Researcher: The target is riboflavin kinase from an unclassified Lachnospiraceae bacterium: MTELPFKLTGTVTHGRSAGRTIDMPTANIVPAEDVGALSLGVYYSTVTVDGTVYRAITNLGRRPTIDDGNFVNAESFIYDFEGDLYGKEIVVTLLEFRRPERKFESFEALSKVMHEDLEAGRKYSL

The starting binder is a nanobody, numbered sequentially along its chain: QVQLQESGGGLVQPGGSLRLSCAASGTFFGLLSMGWYRQAPGKERELVASISLLGGIDYAESVEGRFTISRDNVKNTLYLQMNSLKPEDTAMYYCRDESEGSWGQGTQVTVSS

Predicted complex (target, then binder):
Amino acid sequence: MTELPFKLTGTVTHGRSAGRTIDMPTANIVPAEDVGALSLGVYYSTVTVDGTVYRAITNLGRRPTIDDGNFVNAESFIYDFEGDLYGKEIVVTLLEFRRPERKFESFEALSKVMHEDLEAGRKYSL
Amino acid sequence: QVQLQESGGGLVQPGGSLRLSCAASGTFFGLLSMGWYRQAPGKERELVASISLLGGIDYAESVEGRFTISRDNVKNTLYLQMNSLKPEDTAMYYCRDESEGSWGQGTQVTVSS
């Protein structure tokens, strides 16, 4: 069991919208660090961008590659951030494990649980 | 396990439009990140567009401004609106669940005079 807080470093590869304003910016990184001892799932977190620390909720999950490999991706949903994160180097600090990844029966069921995660993250005391 | 079924492909003239649909059923895992990929003859499968749960969207440079990805959570359906189609868009188009790596069977898009 890896101790928390745990810092993940990476360059943002996703979170860009096609000319539309999104409700909550997201940032995807492939962590530079060895994350093999971390539980996969949803964490209370912060994201540091250009020296500024923002509150976040981060999902640490395994994603398959097209060529039958896989990798661990950290997708962070960042509170109170405006702007484009694509291509920026960020630090995601995992503070506390909230829940493992789950199976869902519909897009709606998954969306409901994620909105609950977002509300909990907003209330999280730093 | 998620099952994915694409539809909406066909033959269209350059400059035309098509709307692809991907019906999803079964059990979903993770963050509901989904994407459209395409594979032209003799080429590797490439990402066309992706969408995350909260609406984070990414496009390949070659389609940005012409294609629009969207998702209907009530219908469990992913869409790709393709406008201003070019012959180089000719390919088999696949829907993918990015969380578990499941693929649909594909739908053919052919852009030809």
């Amino acid at each position: 069991m890896t101790e928390l807080p745990f810092k993940l470093t990476g360059t943002v590869t996703h979170g860009r919208s096609a000319g539309r304003t999104i409700d909550m910016p997201t940032a995807n990184i492939v962590p530079a660090e060895d994350v093999g001892a971390l539980s996969l799932g949803v964490y209370y977190s912060t994201v540091t961008v250009d020296g500024t620390v923002y509150r976040a909720i981060t999902n640490l999950g395994r994603r398959p590659t097209i060529d039958d490999g896989n990798f661990v991706n950290a997708e962070s949903f960042i509170y109170d951030f405006e702007g484009d994160l694509y291509g920026k180097e960020i630090v995601v600090t995992l503070l506390e494990f909230r829940r493992p990844e789950r199976k869902f029966e519909s897009f709606e069921a998954l969306s409901k649980v994620m909105h609950e995660d977002l509300e909990a993250g907003r209330k999280y005391s730093l | 396990q998620v099952q994915l079924q694409e539809s909406g492909g066909g033959l269209v003239q350059p400059g035309g439009s098509l709307r692809l649909s991907c019906a999803a059923s079964g059990t979903f895992f993770g963050l509901l990140s989904m994407g459209w990929y395409r594979q032209a003859p003799g080429k590797e499968r490439e990402l066309v567009a992706s969408i995350s749960l909260l609406g984070g969207i990414d496009y390949a440079e070659s389609v940005e401004g012409r294609f629009t990805i969207s998702r209907d959570n009530v219908k469990n359906t992913l869409y790709l609106q393709m406008n201003s189609l070019k012959p180089e868009d000719t390919a088999m188009y696949y829907c993918r669940d990015e969380s578990e790596g499941s693929w649909g069977q594909g739908t053919q898009v052919t852009v030809s005079s």

Modeller: Every structure and binding outcome here is a computed prediction, not a measurement.

Researcher: Should the nanobody's leucine 53 to tyrosine, in CDR2, count as a predicted gain of binding?

Modeller: No, it is predicted to be neutral, so the starting design stays. Leu53 rests on the target's helical Leu110, Ser111 and Met114. Tyrosine trades Ser111 for hydrogen bonds to Asp117 and the Met114 backbone. However, the binder's Leu31 and Leu54 lose some packing, which may cancel the benefit.

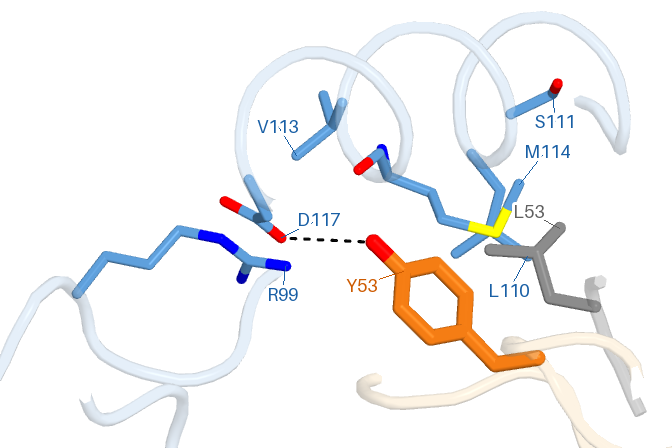
Leucine 53 to tyrosine, with the old side chain gray, the new one orange, and target residues including Leu110, Met114 and Asp117 blue. The close-ups each come from a single predicted structure, whose polar contacts are dashed; the text follows the consensus of the predictions, so the two can differ.

Researcher: Does glycine 26 to lysine, in CDR1, give better predicted affinity?

Modeller: No, far poorer. Gly26 only grazes the target's Phe104 and Glu105, and the mutant has no reliable pose to examine. Perhaps the loop needs glycine's flexibility.

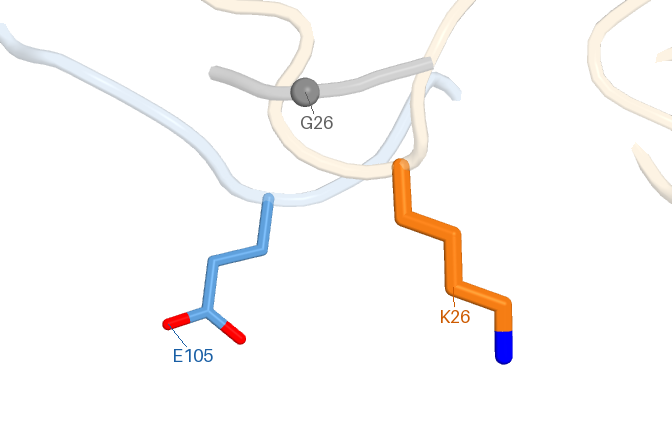
Glycine 26 to lysine, overlaid on the earlier pose, near the target's Glu105.

Researcher: With leucine 53 to tyrosine and leucine 54 to phenylalanine together, is modelled binding tightened or loosened?

Modeller: Greatly tightened, by the look of it, making this the best design so far. The pose shifts. Leu54 touched the target's Phe77 and Leu118; phenylalanine adds Ile57, Thr58, Asn59, Glu75 and Met114, filling a largely hydrophobic pocket between strands and helix. The binder's Tyr53 hydrogen-bonds to Arg99, Asp117 and the Met114 backbone, and both new residues bond to Glu75 through their backbones. Tyrosine alone was neutral, so the gain probably comes from phenylalanine or from the pairing.

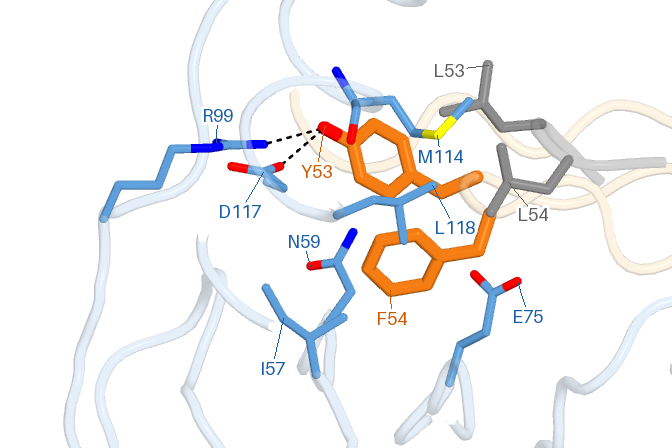
Leucine 53 to tyrosine and leucine 54 to phenylalanine, with the target's Ile57, Glu75, Arg99, Met114 and Asp117.

Researcher: If that design acquires glycine 56 to isoleucine and aspartate 58 to asparagine, both in CDR2, which way would predicted binding move?

Modeller: Downward, most likely, so neither is kept. Gly56 hardly reaches the target, whereas isoleucine presses on its His14, Met24, Thr26, Ala27, Asn28 and Glu75. Asparagine retains aspartate's contacts with the target's His14 and Gly15 but lacks its charge. The binder's Phe54 loses Thr58. Crowding or the missing charge could be responsible.

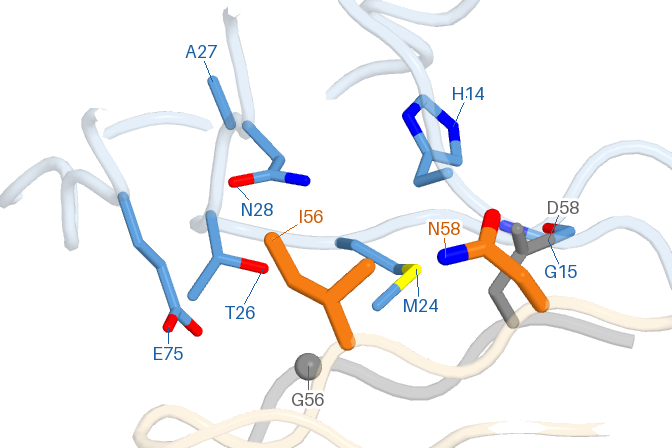
Glycine 56 to isoleucine and aspartate 58 to asparagine, beside the target's His14, Gly15, Thr26 and Asn28.

Researcher: Should I expect glycine 56 to methionine to leave binding intact, or change it?

Modeller: Expect it to stay intact; the mutation is not adopted. Methionine lies against the target's His14 and Thr26, where glycine made little contact. A flexible side chain apparently fits here without adding much.

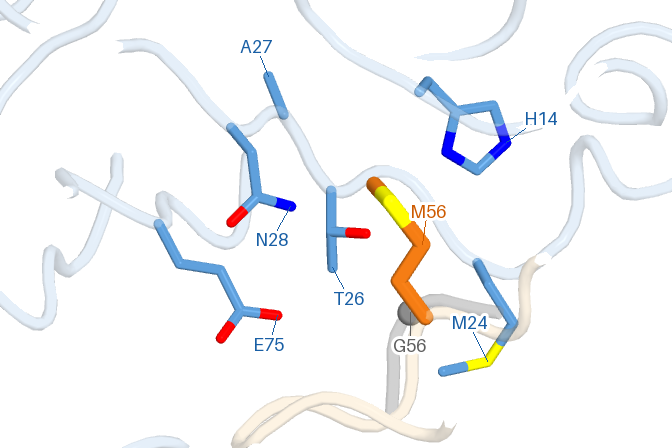
Glycine 56 to methionine, near the target's His14 and Thr26.

Researcher: Is phenylalanine 28 to lysine, in CDR1, with phenylalanine 54 to tyrosine a predicted gain?

Modeller: No, it is predicted to lose binding. Phe28 lies along the target's Phe104 to Phe107 and bonds to the Phe104 backbone; lysine only skims that loop. The binder's Phe29 takes over the bond, while its Gly30 loses one to Arg102. Tyr54 keeps most pocket contacts but brings a hydroxyl into greasy surroundings. The disturbed CDR1 looks suspect, though neither mutation is isolated.

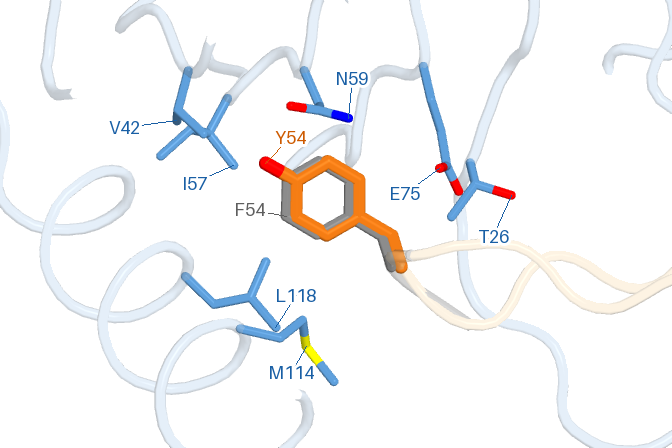
Phenylalanine 54 to tyrosine, among the target's Ile57, Asn59, Glu75, Met114 and Leu118.

Researcher: Does leucine 32 to serine, in CDR1, give better predicted affinity than the best design so far?

Modeller: Yes, better, and it is carried forward. Leu32 leaned on the target's Phe107 and Leu110, while serine makes no lasting contact. The contacts do not explain the gain; a smaller residue may let the loop settle more easily.

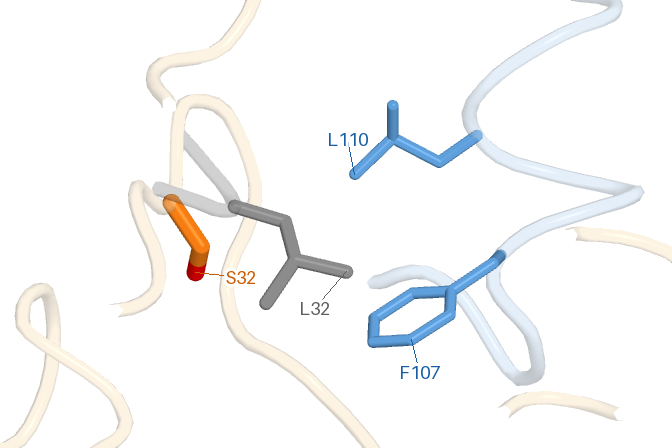
Leucine 32 to serine, beside the target's Phe107 and Leu110.

Researcher: With tyrosine 53 to arginine, is modelled binding tightened or loosened?

Modeller: Much loosened, it seems. Arginine still touches the target's Asn59 and Met114, but loses tyrosine's hydrogen bonds and its packing on Phe104 and Leu110. It also puts positive charge near the target's Arg99, where repulsion probably adds to the cost.

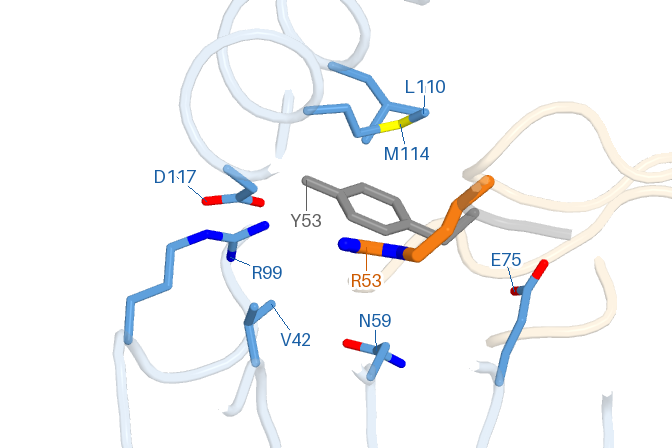
Tyrosine 53 to arginine, with the target's Arg99, Leu110, Met114 and Asp117.

Researcher: Suppose we add leucine 31 to isoleucine, in CDR1, and phenylalanine 54 to leucine. Where would predicted binding go?

Modeller: Sharply downward, most likely. Residue 31 moves from the target's Gly41 and Asn59 to its Ser106 and Phe107. Leu54 retains only Glu75 and Phe77, giving up the rest of the pocket. That lost packing is a plausible cause, but this mutant cannot separate the two changes.

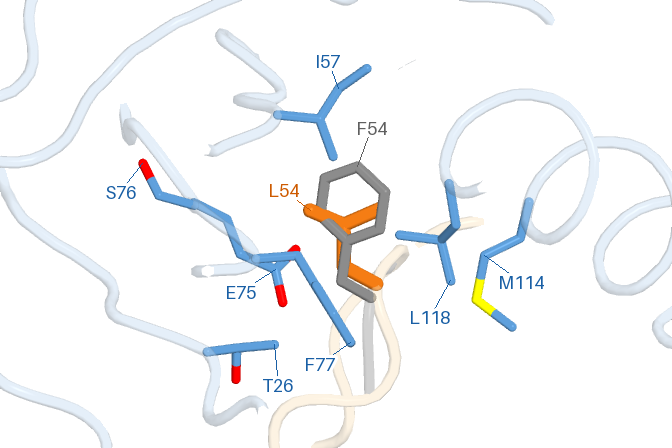
Phenylalanine 54 to leucine, with the target's Ile57, Glu75, Phe77, Met114 and Leu118.

Researcher: Should I expect serine 52 to histidine, in CDR2, to change binding?

Modeller: No, the prediction leaves it intact, and serine stays. Its hydrogen bond to the target's Glu75 gives way to histidine packing on the same residue, so that bond appears dispensable.

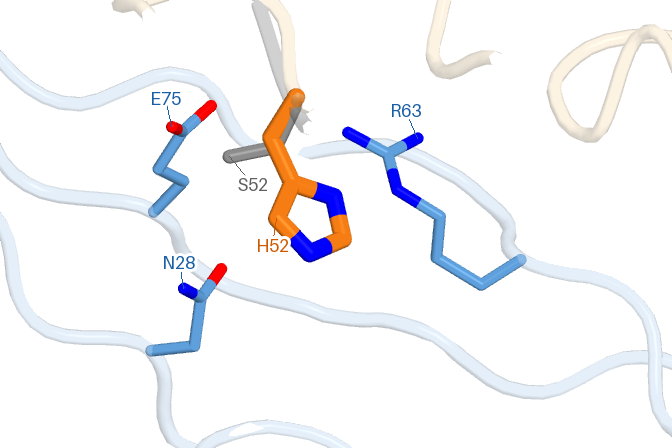
Serine 52 to histidine, near the target's Asn28, Arg63 and Glu75.

Researcher: Would phenylalanine 29 to serine, in CDR1, with isoleucine 57 to lysine, in CDR2, count as a predicted gain?

Modeller: No, it comes out neutral and is set aside. Serine touches the target's Lys103 as phenylalanine did. Lysine gives up isoleucine's contact with the target's Thr21 and only brushes His14, Gly15 and Asp23. Neither original side chain seems essential, unless opposing effects cancel.

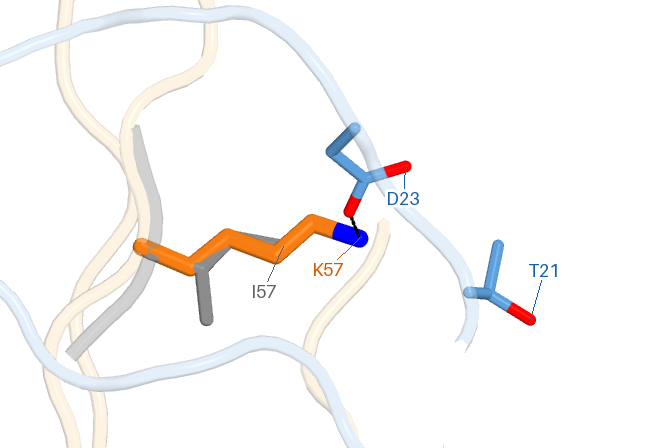
Isoleucine 57 to lysine, near the target's Thr21 and Asp23.

Researcher: Does phenylalanine 54 to leucine, by itself, give better predicted affinity?

Modeller: No, far poorer. Of all the target residues the ring touched, leucine keeps only Glu75, and the binder's Tyr53 loses its backbone bond to that residue. This isolates position 54: hydrophobicity alone seems insufficient, and the pocket probably needs the ring's size and shape.

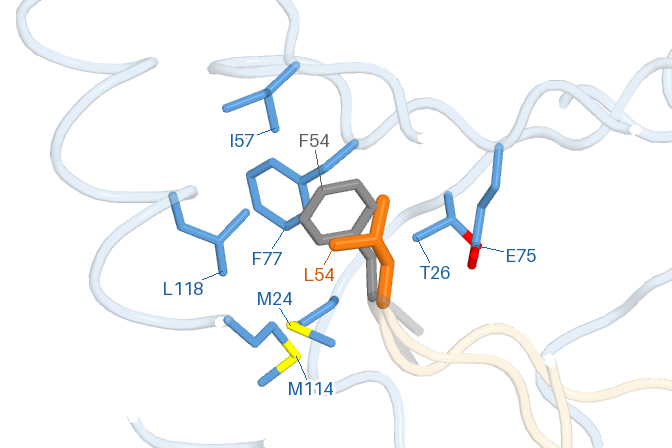
Phenylalanine 54 to leucine, with the target's Ile57, Glu75, Phe77 and Met114.

Researcher: With glycine 30 to aspartate, in CDR1, and tyrosine 59 to leucine, in CDR2, is modelled binding tightened or loosened?

Modeller: Severely loosened, by the look of it. Gly30 bonded to the target's Arg102 and Tyr59 to its Arg16, both through the binder's backbone. The mutant finds no dependable pose, so the cause is unclear, though replacing glycine could distort CDR1.

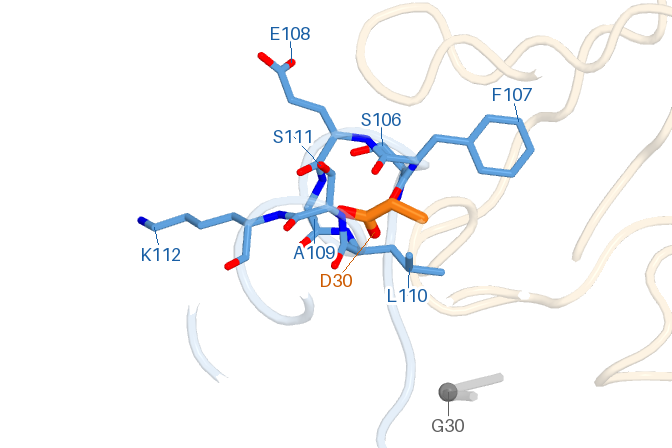
Glycine 30 to aspartate, overlaid on the earlier pose, with the target's Ser106 through Lys112.

Researcher: If the best design so far acquires tyrosine 53 to glutamine, which way would predicted binding move?

Modeller: Far downward, most likely. Glutamine can form hydrogen bonds, yet it only grazes the target's Arg99, Leu110 and Met114 and misses Asp117. The site seems to need a rigid ring that packs while holding its polar tip in place.

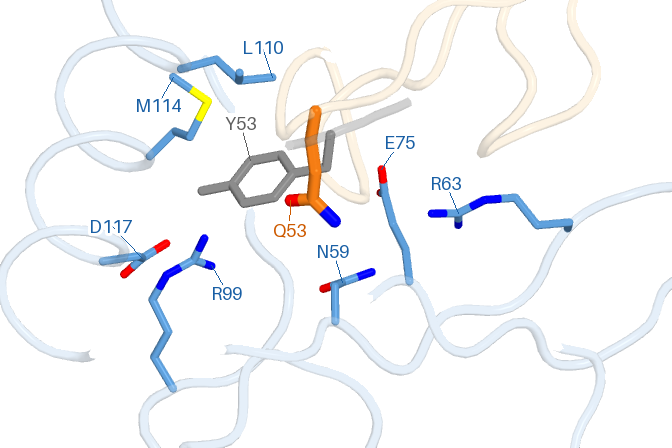
Tyrosine 53 to glutamine, with the target's Arg99, Leu110, Met114 and Asp117.

Researcher: Should I expect serine 52 to threonine with tyrosine 53 to valine to leave binding intact?

Modeller: Expect a large change for the worse. Threonine loses serine's bond to the target's Glu75. Valine sits on the target's Leu110, Ser111 and Met114 without tyrosine's hydrogen bonds, and the binder's Phe54 slips off Ile57 and Thr58. The other substitutions at 53 make valine the likelier cause, although it is not isolated.

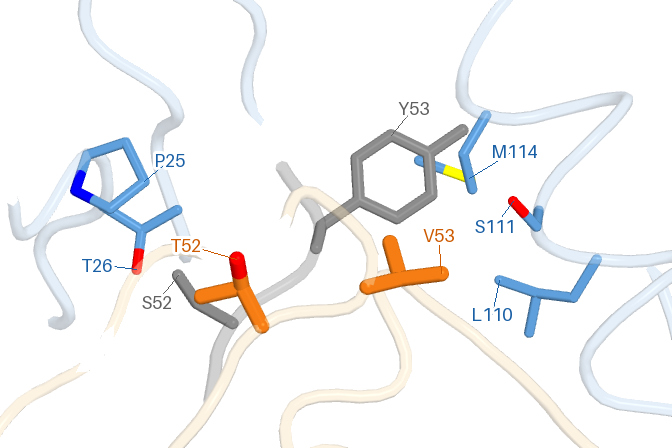
Serine 52 to threonine and tyrosine 53 to valine, with the old binder overlaid on the new pose, near the target's Thr26, Leu110 and Met114.

Researcher: Is leucine 31 to phenylalanine with serine 33 to glycine, both in CDR1, a predicted gain?

Modeller: Yes, it is predicted to gain binding and becomes the best design so far. Leu31 touched the target's Gly41 and Asn59; phenylalanine nestles against its hydrophobic Phe104, Phe107 and Leu110, with a backbone bond to Asn59. Gly33 drops serine's bond to the target's Arg63, but the binder's Ser32 now touches Arg63 and bonds to the Arg62 backbone. Aromatic packing and added flexibility could both contribute.

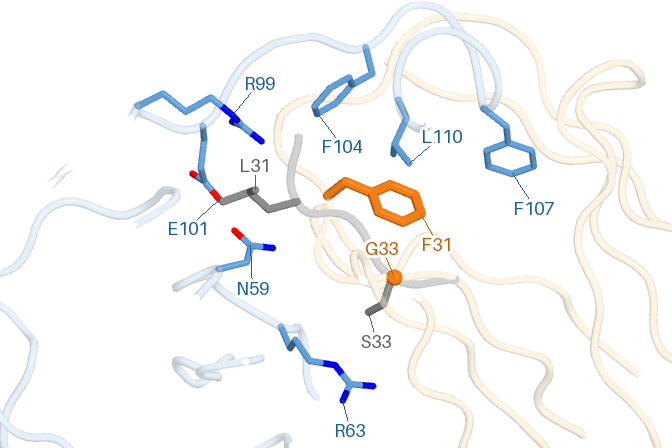
Leucine 31 to phenylalanine and serine 33 to glycine, with the target's Asn59, Arg63, Phe104, Phe107 and Leu110.

Researcher: Does glycine 30 to glutamate with glycine 56 to asparagine give better predicted affinity than that?

Modeller: No, far poorer. Glutamate keeps the backbone bond to the target's Arg102 and adds a salt bridge to Arg99, while asparagine settles on Thr26. But the binder's Phe31 loses Phe104, and its Ser32 loses the Arg62 bond. Disruption of CDR1 may outweigh the new charge pair, though asparagine could share the blame.

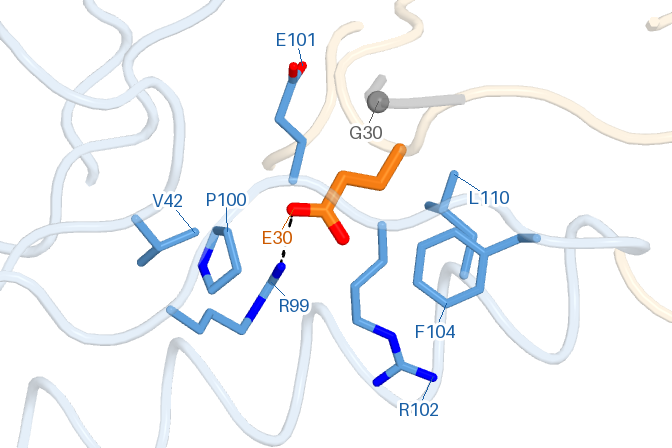
Glycine 30 to glutamate, with the target's Arg99, Arg102, Phe104 and Leu110.

Researcher: With tyrosine 59 to phenylalanine, is modelled binding tightened or loosened?

Modeller: Seemingly neither, so tyrosine stays. It has no persistent target contact in this design. Phenylalanine picks up the target's Ala18, while the binder's Phe31 loses Phe107. The hydroxyl appears unimportant.

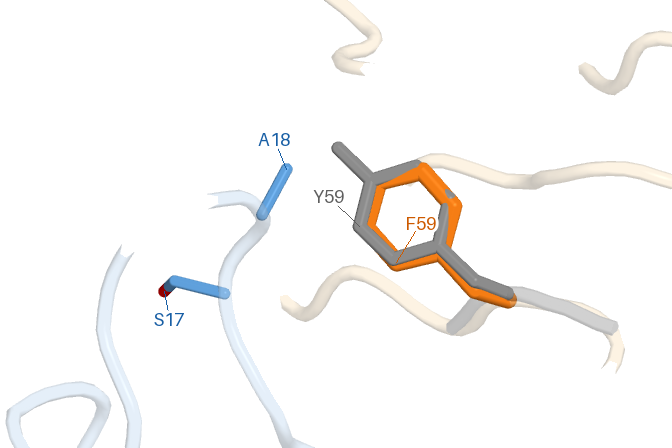
Tyrosine 59 to phenylalanine, near the target's Ser17 and Ala18.

Researcher: Which design is best overall?

Modeller: The one combining leucine 31 to phenylalanine, leucine 32 to serine, serine 33 to glycine, leucine 53 to tyrosine and leucine 54 to phenylalanine. It is predicted to bind far better than the start, with a confidently modelled interface.

Its sequence is: QVQLQESGGGLVQPGGSLRLSCAASGTFFGFSGMGWYRQAPGKERELVASISYFGGIDYAESVEGRFTISRDNVKNTLYLQMNSLKPEDTAMYYCRDESEGSWGQGTQVTVSS

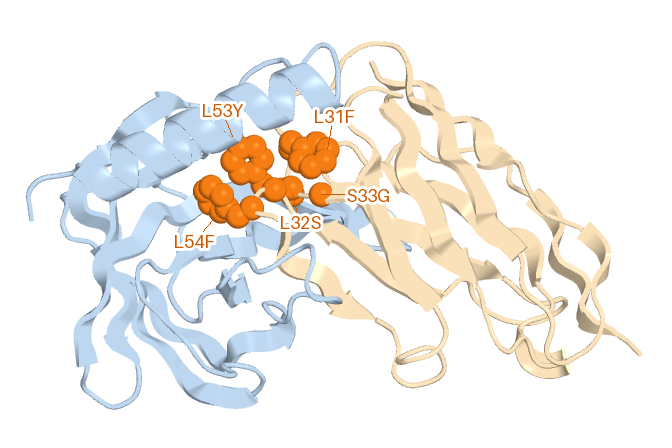
The final complex, with the target pale blue, the binder pale orange, and side chains that differ from the start as orange spheres.

Researcher: What does this target want from a binder?

Modeller: Above all, the predictions favor paired aromatic residues in CDR2. Phenylalanine at 54 fills the pocket lined by the target's Ile57, Phe77, Met114 and Leu118. Tyrosine at 53 packs on the target's Leu110 and Met114 while bonding to Arg99 and Asp117. Both anchor their backbones to Glu75.

In CDR1, they favor phenylalanine at 31 together with glycine at 33, and serine over leucine at 32. The binder's Phe28 and Gly30 hold the backbone of the target's Arg102 to Phe104 loop, while Phe28, Phe31 and framework residues including Met34, Arg71 and Asn76 surround the target's Phe107.

They argue against leucine at 54, arginine or glutamine at 53 and lysine at 26. Acidic residues at 30 and lysine at 28 also look risky, though each appears only alongside another mutation. Positions 29, 52, 56, 57 and 59 tolerate some substitutions without predicted gain, so extra contacts there need not help.